The target is the Parkin coregulated protein of jawed vertebrates (Gnathostomata), possibly just one domain of it. Its site is a mostly helical surface on which hydrophobic side chains lie among charged and polar ones.

Target sequence: AWSPLVEIEKLDYHHYLPLFFDGLCEMTFPYEFFARQGIHDMLEHGGNKILPVIPQLIIPIKNALNLRNRQVICITLKVLQHLVVSADMVGEALVPYYRQILPILNIFKNMNGELSY

Starting minibinder, 84 residues: PSKRIRRLTAKIAELEILIAEETAELNRVINSRGEYSPQEKADAIEILTKLIQLLELLLKGTQKQHRDQIAHEAAGGEDPEANN

In silico complex, binder last:
């Protein structure tokens, strides 16, 4: 679906990476596929363009986790794992924000969370 | 230790606690009996596993920054957080 003729290195990462991250909430084909593929390709090819965008990704990530949808949570966590390893210093850049992200995940400590399927 | 090194030390300790807590929760879910449907159990295990993996990546990155900052300051470098 994602065209190899798109020159990912020429994309405006400040505009497009957060836009694709907003798509983490998508649960229906083809929108969920395009969001996930766009994120994957941008993280694989973004290099040093990724680090400056990190602050803009926090709200989309929090919104996705706050849906409390099991599929969305799993995919968002996979995306976060990819993000941390996608470029140098990204892990450090996320450290100031993890306190905003991790409390959302506390729902598993009680197993009375409001997860949807 | 500098302000940044103290902050990184505290974050490492916090991440270690979180990893221990989530690992204990994972083990509890794995060993549970009758509490969950098979699908609920599988889902909880998948999510907890991914969360622990993420926390371990964050810990690894924080530990690297901690080591690098210690070396930097031992060589006469500055604390970038001195005024925060």
């Amino acid at each position: 679906a994602w065209s190899p003729l798109v020159e990912i290195e020429k994309l405006d990462y400040h505009h497009y990476l957060p836009l694709f991250f907003d798509g983490l909430c998508e649960m229906t084909f083809p929108y969920e596929f395009f969001a996930r593929q766009g994120i994957h390709d941008m993280l694989e090819h973004g290099g040093n363009k990724i680090l400056p965008v990190i602050p803009q990704l926090i709200i989309p990530i929090k919104n996705a986790l706050n849906l409390r949808n099991r599929q969305v949570i799993c995919i968002t966590l996979k995306v976060l794992q990819h993000l941390v390893v996608s470029a140098d210093m990204v892990g450090e850049a996320l450290v100031p924000y993890y306190r905003q992200i991790l409390p959302i995940l506390n729902i598993f400590k009680n197993m009375n969370g409001e997860l949807s399927y | 230790p500098s302000k940044r090194i103290r902050r990184l030390t505290a974050k490492i300790a916090e991440l270690e606690i979180l990893i221990a807590e989530e690992t204990a929760e994972l083990n509890r879910v794995i060993n549970s009996r009758g509490e969950y449907s098979p699908q609920e159990k599988a889902d909880a295990i998948e999510i907890l596993t991914k969360l622990i993996q993420l926390l371990e990546l964050l810990l690894k990155g924080t530990q690297k920054q901690h080591r690098d900052q210690i070396a930097h300051e031992a060589a006469g470098g500055e604390d970038p957080e001195a005024n925060n």

At the start, the binder's helix 1 meets target V95, Y98, R99, F108 and K109, while helix 2 runs from target R70 past L77 and Q81 to E92. Every structure here is predicted, and every binding outcome is computed from such structures rather than measured. Each trial mutates the parent, meaning the best binder so far, and is compared with it.

What does E14W, in helix 1, do?

Prediction: Computed binding goes down, and the parent stays. Binder E14 lies against target Y98, hydrogen-bonds to it and forms a salt bridge with target R99. Tryptophan has no charge to offer the arginine, a likely cost, though the variant cannot be placed reliably on the target.

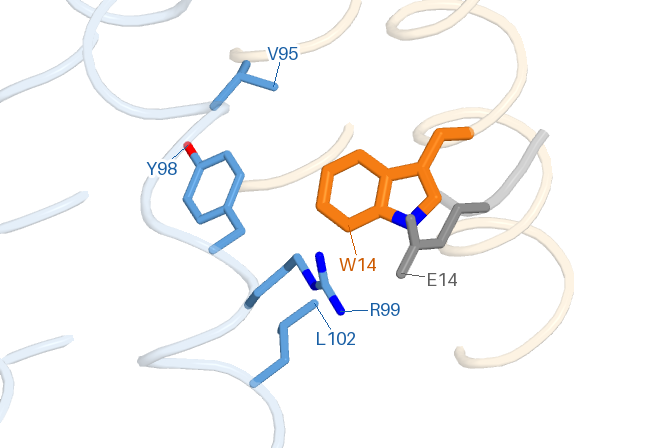
E14W beside target V95, Y98, R99 and L102, with the old side chain gray, the new one orange and target residues blue. Dashes in these pictures mark polar contacts in a single prediction; some don't hold up in repeat predictions, and the text doesn't count them.

What follows from the charge reversal D68K, in helix 2?

Prediction: Modelled affinity is about the same, so D68 remains. Neither side chain holds a lasting contact with the target in this parent. Elsewhere, some packing is gained and some lost.

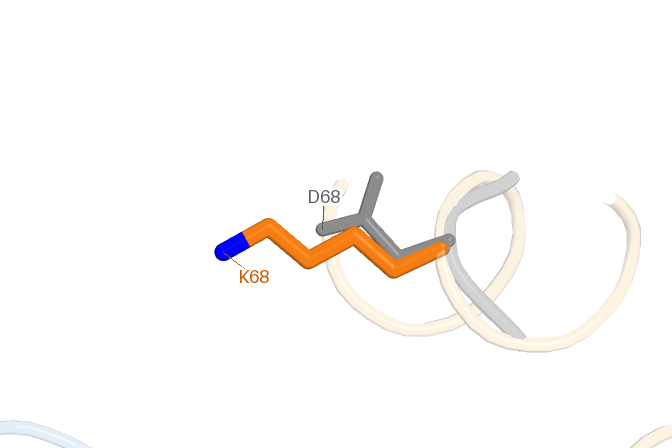
D68K, with the old binder laid onto the new pose and no target residue near enough to draw.

How does shortening a helix 2 side chain with L48A affect the design?

Prediction: Computed binding holds level, and the parent is kept. Alanine still touches target F108 as leucine did, suggesting that the longer side chain adds little.

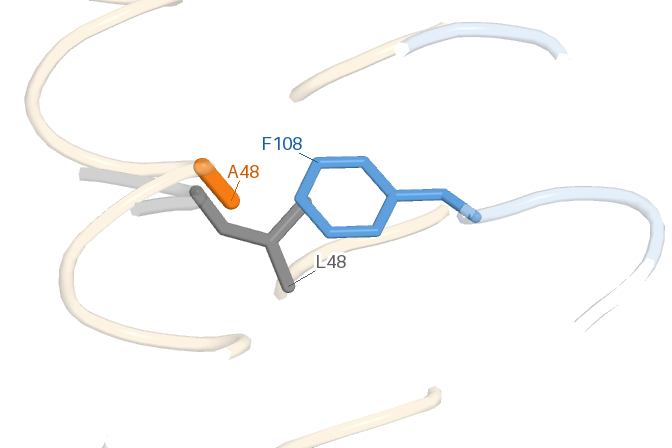
L48A next to target F108.

What about a polar residue there, with L48S?

Prediction: Again predicted affinity hardly moves, and L48 stays. Serine has no persistent contact with target F108. Taken with the alanine result, this implies that the interface depends little on binder position 48.

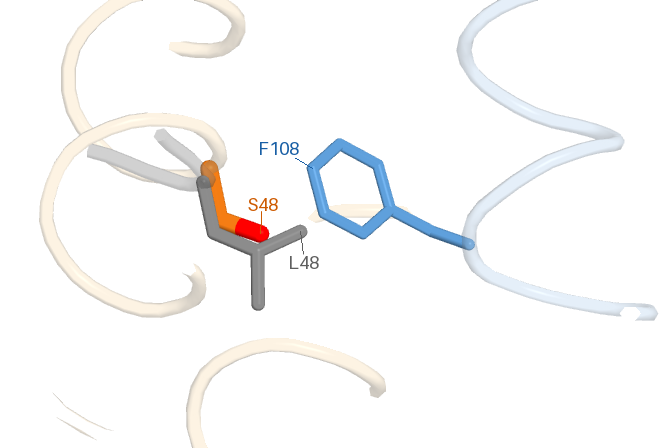
L48S next to target F108.

How does I47W, in helix 2, fare?

Prediction: Predicted affinity is far lower, and the mutation is dropped. Binder I47 nestles among target R70, I73, C74 and F108. A broad, rigid tryptophan ring probably cannot fit the same space, although no trustworthy model of the variant complex confirms this.

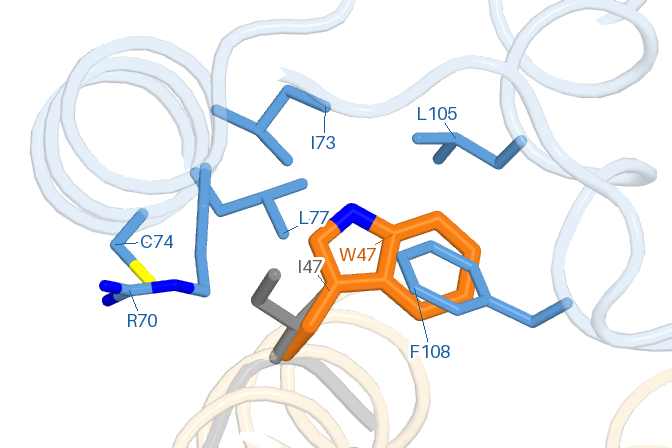
I47W laid onto the parent's pose, among target R70, I73, C74, L77, L105 and F108.

What happens with Q53F, farther along helix 2?

Prediction: Computed binding falls, so Q53 is retained. This binder glutamine hydrogen-bonds to target Q81, which a phenylalanine side chain cannot do. Losing that bond is a plausible cause, but how the variant sits is uncertain.

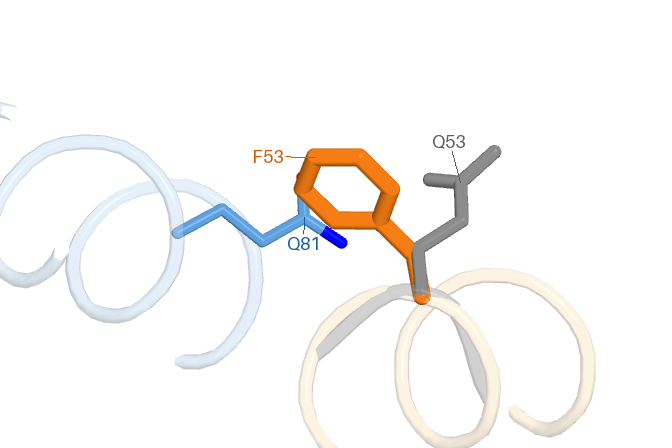
Q53F laid onto the parent's pose, beside target Q81.

What is the effect of D43H, early in helix 2?

Prediction: Computed binding goes down sharply, and the parent stands. Binder D43 rests against target R70 and forms a salt bridge with it. Histidine is bulkier and usually neutral. Either difference could matter, and the variant has no dependable pose to tell them apart.

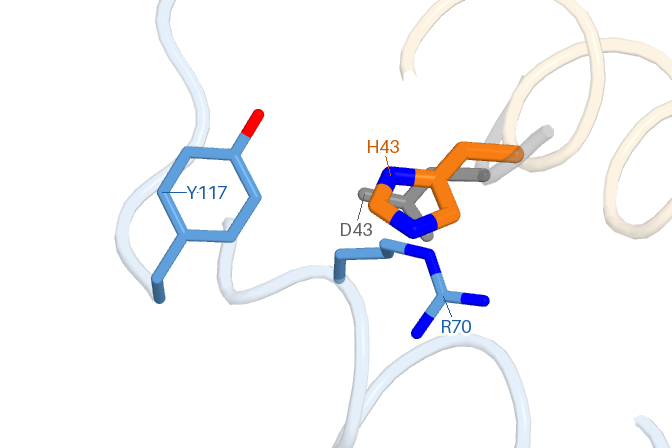
D43H near target R70 and Y117.

And what of D43S at the same position?

Prediction: Modelled affinity is essentially unchanged, and D43 stays. Serine gives up the salt bridge but still touches target R70, which now pairs with binder E46. Binder R7 also gains a salt bridge to target E92. The charge at position 43 is thus dispensable here, so histidine's size or shape may have been its problem.

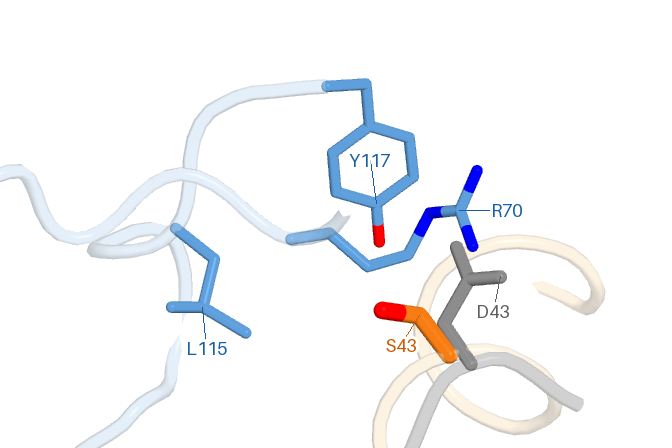
D43S near target R70, L115 and Y117.

What does K50L do to helix 2's part of the interface?

Prediction: Predicted affinity is far higher, and this variant becomes the parent. Leucine keeps lysine's packing against target L77 and K78 and the backbone hydrogen bond to target Q81. It also reaches target C74, which binder I47 releases. A nonpolar side chain probably suits this patch better than a positive charge beside K78. Helix 1 contacts shift too: binder R7 pairs with target E92, binder L18 meets target L102, and binder E25 moves from target F108 to K109.

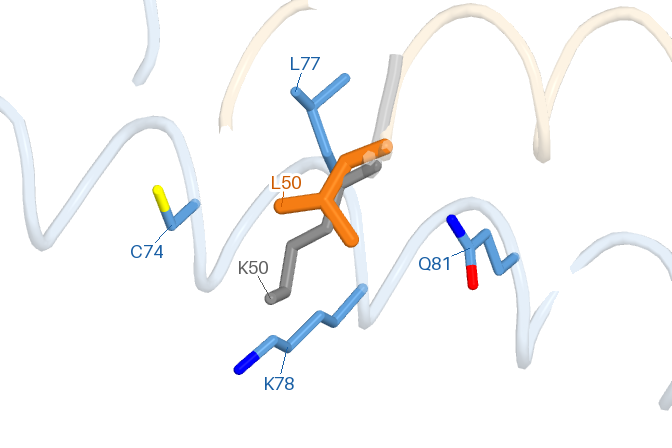
K50L among target C74, L77, K78 and Q81.

How does N83D, in the binder's tail, affect things?

Prediction: There is no clear change in computed binding, so the mutation is set aside. Neither residue stays in touch with the target, and the added charge appears to have no partner.

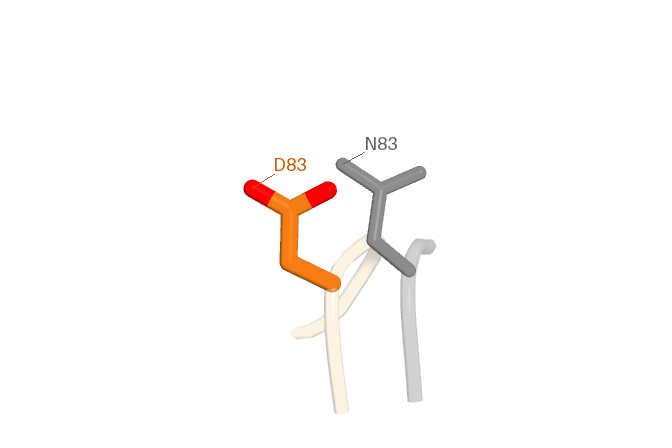
N83D, with no target residue near enough to draw.

What comes of L57Y, in helix 2?

Prediction: The variant has lower predicted affinity, and L57 stays. Tyrosine lies against target Q81 and V85 just as leucine does, but binder R7 loses its salt bridge to target E92, and binder Y36 leaves target M111. The larger ring may nudge the binder enough to disturb distant contacts.

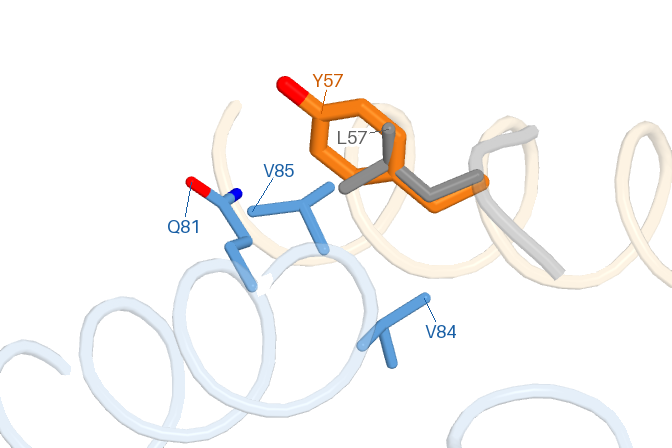
L57Y beside target Q81, V84 and V85.

How does the design respond to T62W, also in helix 2?

Prediction: Computed binding drops steeply, and the parent is kept. Binder T62 only grazes target V95, whereas tryptophan presses against it. Other contacts rearrange, with binder L51 leaving target L102 and binder E21 gaining a salt bridge to target K109. Crowding is possible, but these mixed changes do not explain so large a fall.

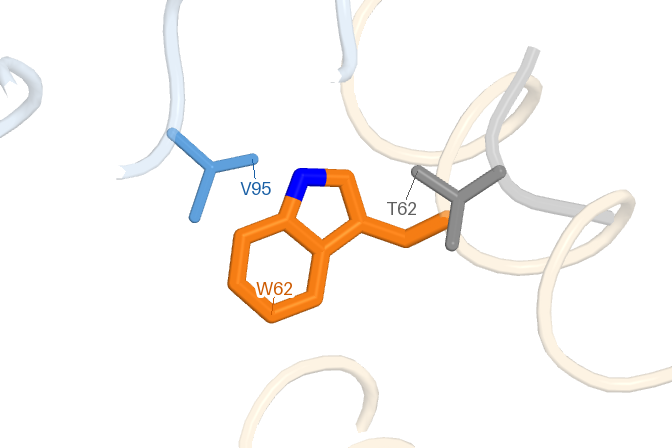
T62W beside target V95.

What does E25M, in helix 1, change?

Prediction: Modelled affinity stays about where it was, and E25 remains. Methionine leans on target K109 as glutamate does, so this contact seems not to need a negative charge.

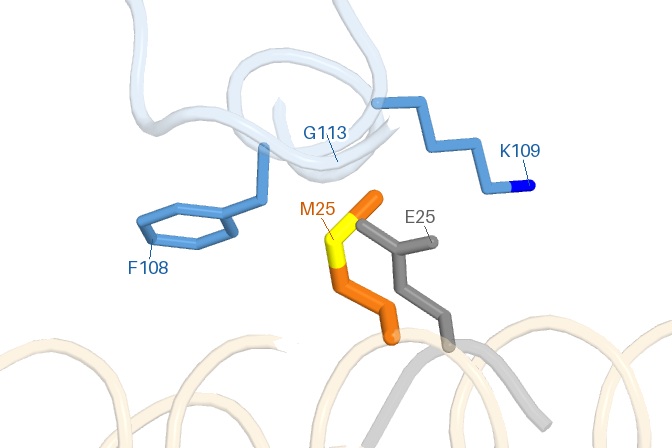
E25M near target F108, K109 and G113.

What does D68K do in the parent carrying L50?

Prediction: Computed binding goes up, and K68 is carried forward. Binder D68 has no stable partner on the target, while lysine forms a salt bridge with target D88, the likely source of the gain. The same mutation was neutral before K50L, which may have adjusted the binder's seating enough to bring D88 within reach.

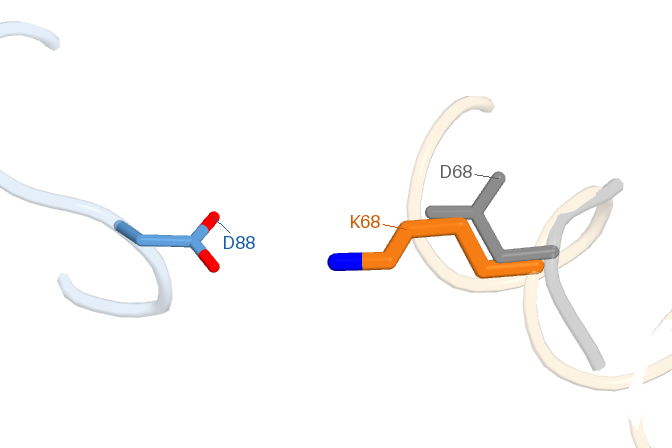
D68K beside target D88.

What is the result of K11Y, in helix 1?

Prediction: Predicted affinity is higher, making this variant the parent. Lysine touches target V95, and tyrosine extends that contact to target P96. Binder L8 also settles against target E92. The ring probably covers the nonpolar valine and proline better than a flexible, charged chain does.

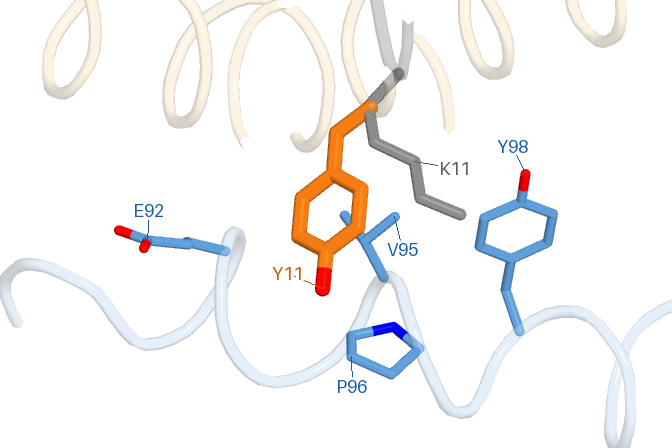
K11Y among target E92, V95, P96 and Y98.

How does E25L compare with this parent?

Prediction: The two are about equal in computed binding, so E25 stays. Leucine trades contact with target K109 for F108 and M111. Meanwhile, binder E14 loses its hydrogen bond to target Y98, and binder D43 loses its hydrogen bond and packing with target Y117. The gains and losses may cancel.

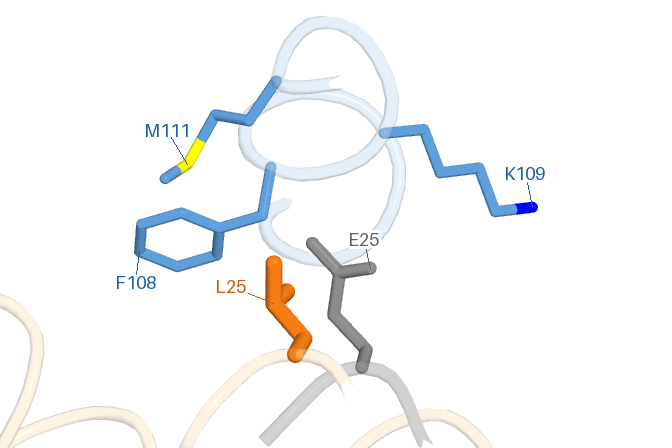
E25L near target F108, K109 and M111.

What happens with Q65M, in helix 2?

Prediction: Modelled affinity is much the same, and the parent stands. Methionine keeps glutamine's contact with target M89 and adds one with target D88. A nonpolar chain presumably gains little from touching an aspartate.

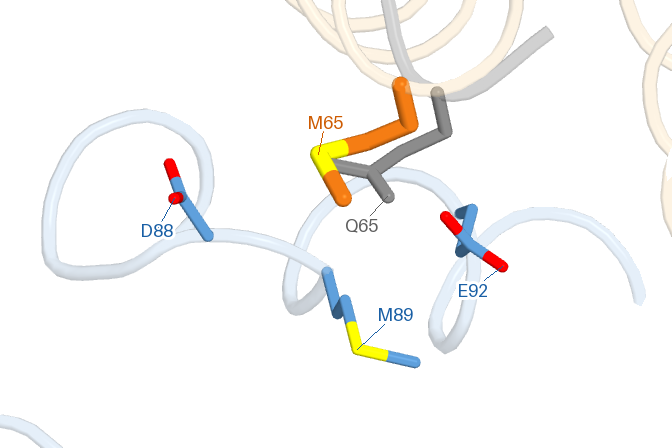
Q65M near target D88, M89 and E92.

The best design of the series carries K11Y, K50L and D68K. Its interface is confidently modelled, and its predicted affinity is far higher than that of the start.

Final sequence: PSKRIRRLTAYIAELEILIAEETAELNRVINSRGEYSPQEKADAIEILTLLIQLLELLLKGTQKQHRKQIAHEAAGGEDPEANN

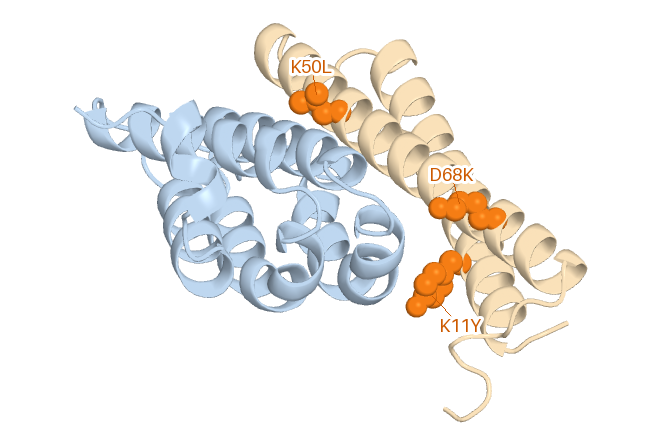
The whole final complex, with the target pale blue, the binder pale orange and the side chains changed by K11Y, K50L and D68K as orange spheres.

For this target, the predictions favor a stripe of medium-sized aliphatic side chains along helix 2. Binder I47 meets target I73 and F108, binder L50 covers target C74, L77 and K78, and binder L57 lies on target Q81 and V85. Binder L51, L54 and L58 complete the stripe, though no trial tests them. On helix 1, an aromatic Y11 is favored over lysine against target V95 and P96.

Around that core, the predictions favor matched polar partners: binder E14 with target Y98 and R99, binder Q53 with target Q81 and, once L50 is present, binder K68 with target D88. Binder position 43 suits a small side chain, aspartate or serine, beside target R70. Binder positions 25, 48, 65 and 83 tolerate the substitutions tried, with no clear predicted benefit.

The changes to avoid are bulky rings at binder positions 43, 47, 57 and 62, and aromatic replacements for the polar E14 and Q53. An added contact does not by itself raise computed binding, and this site appears to favor side chains that match both the space available and the chemistry opposite them.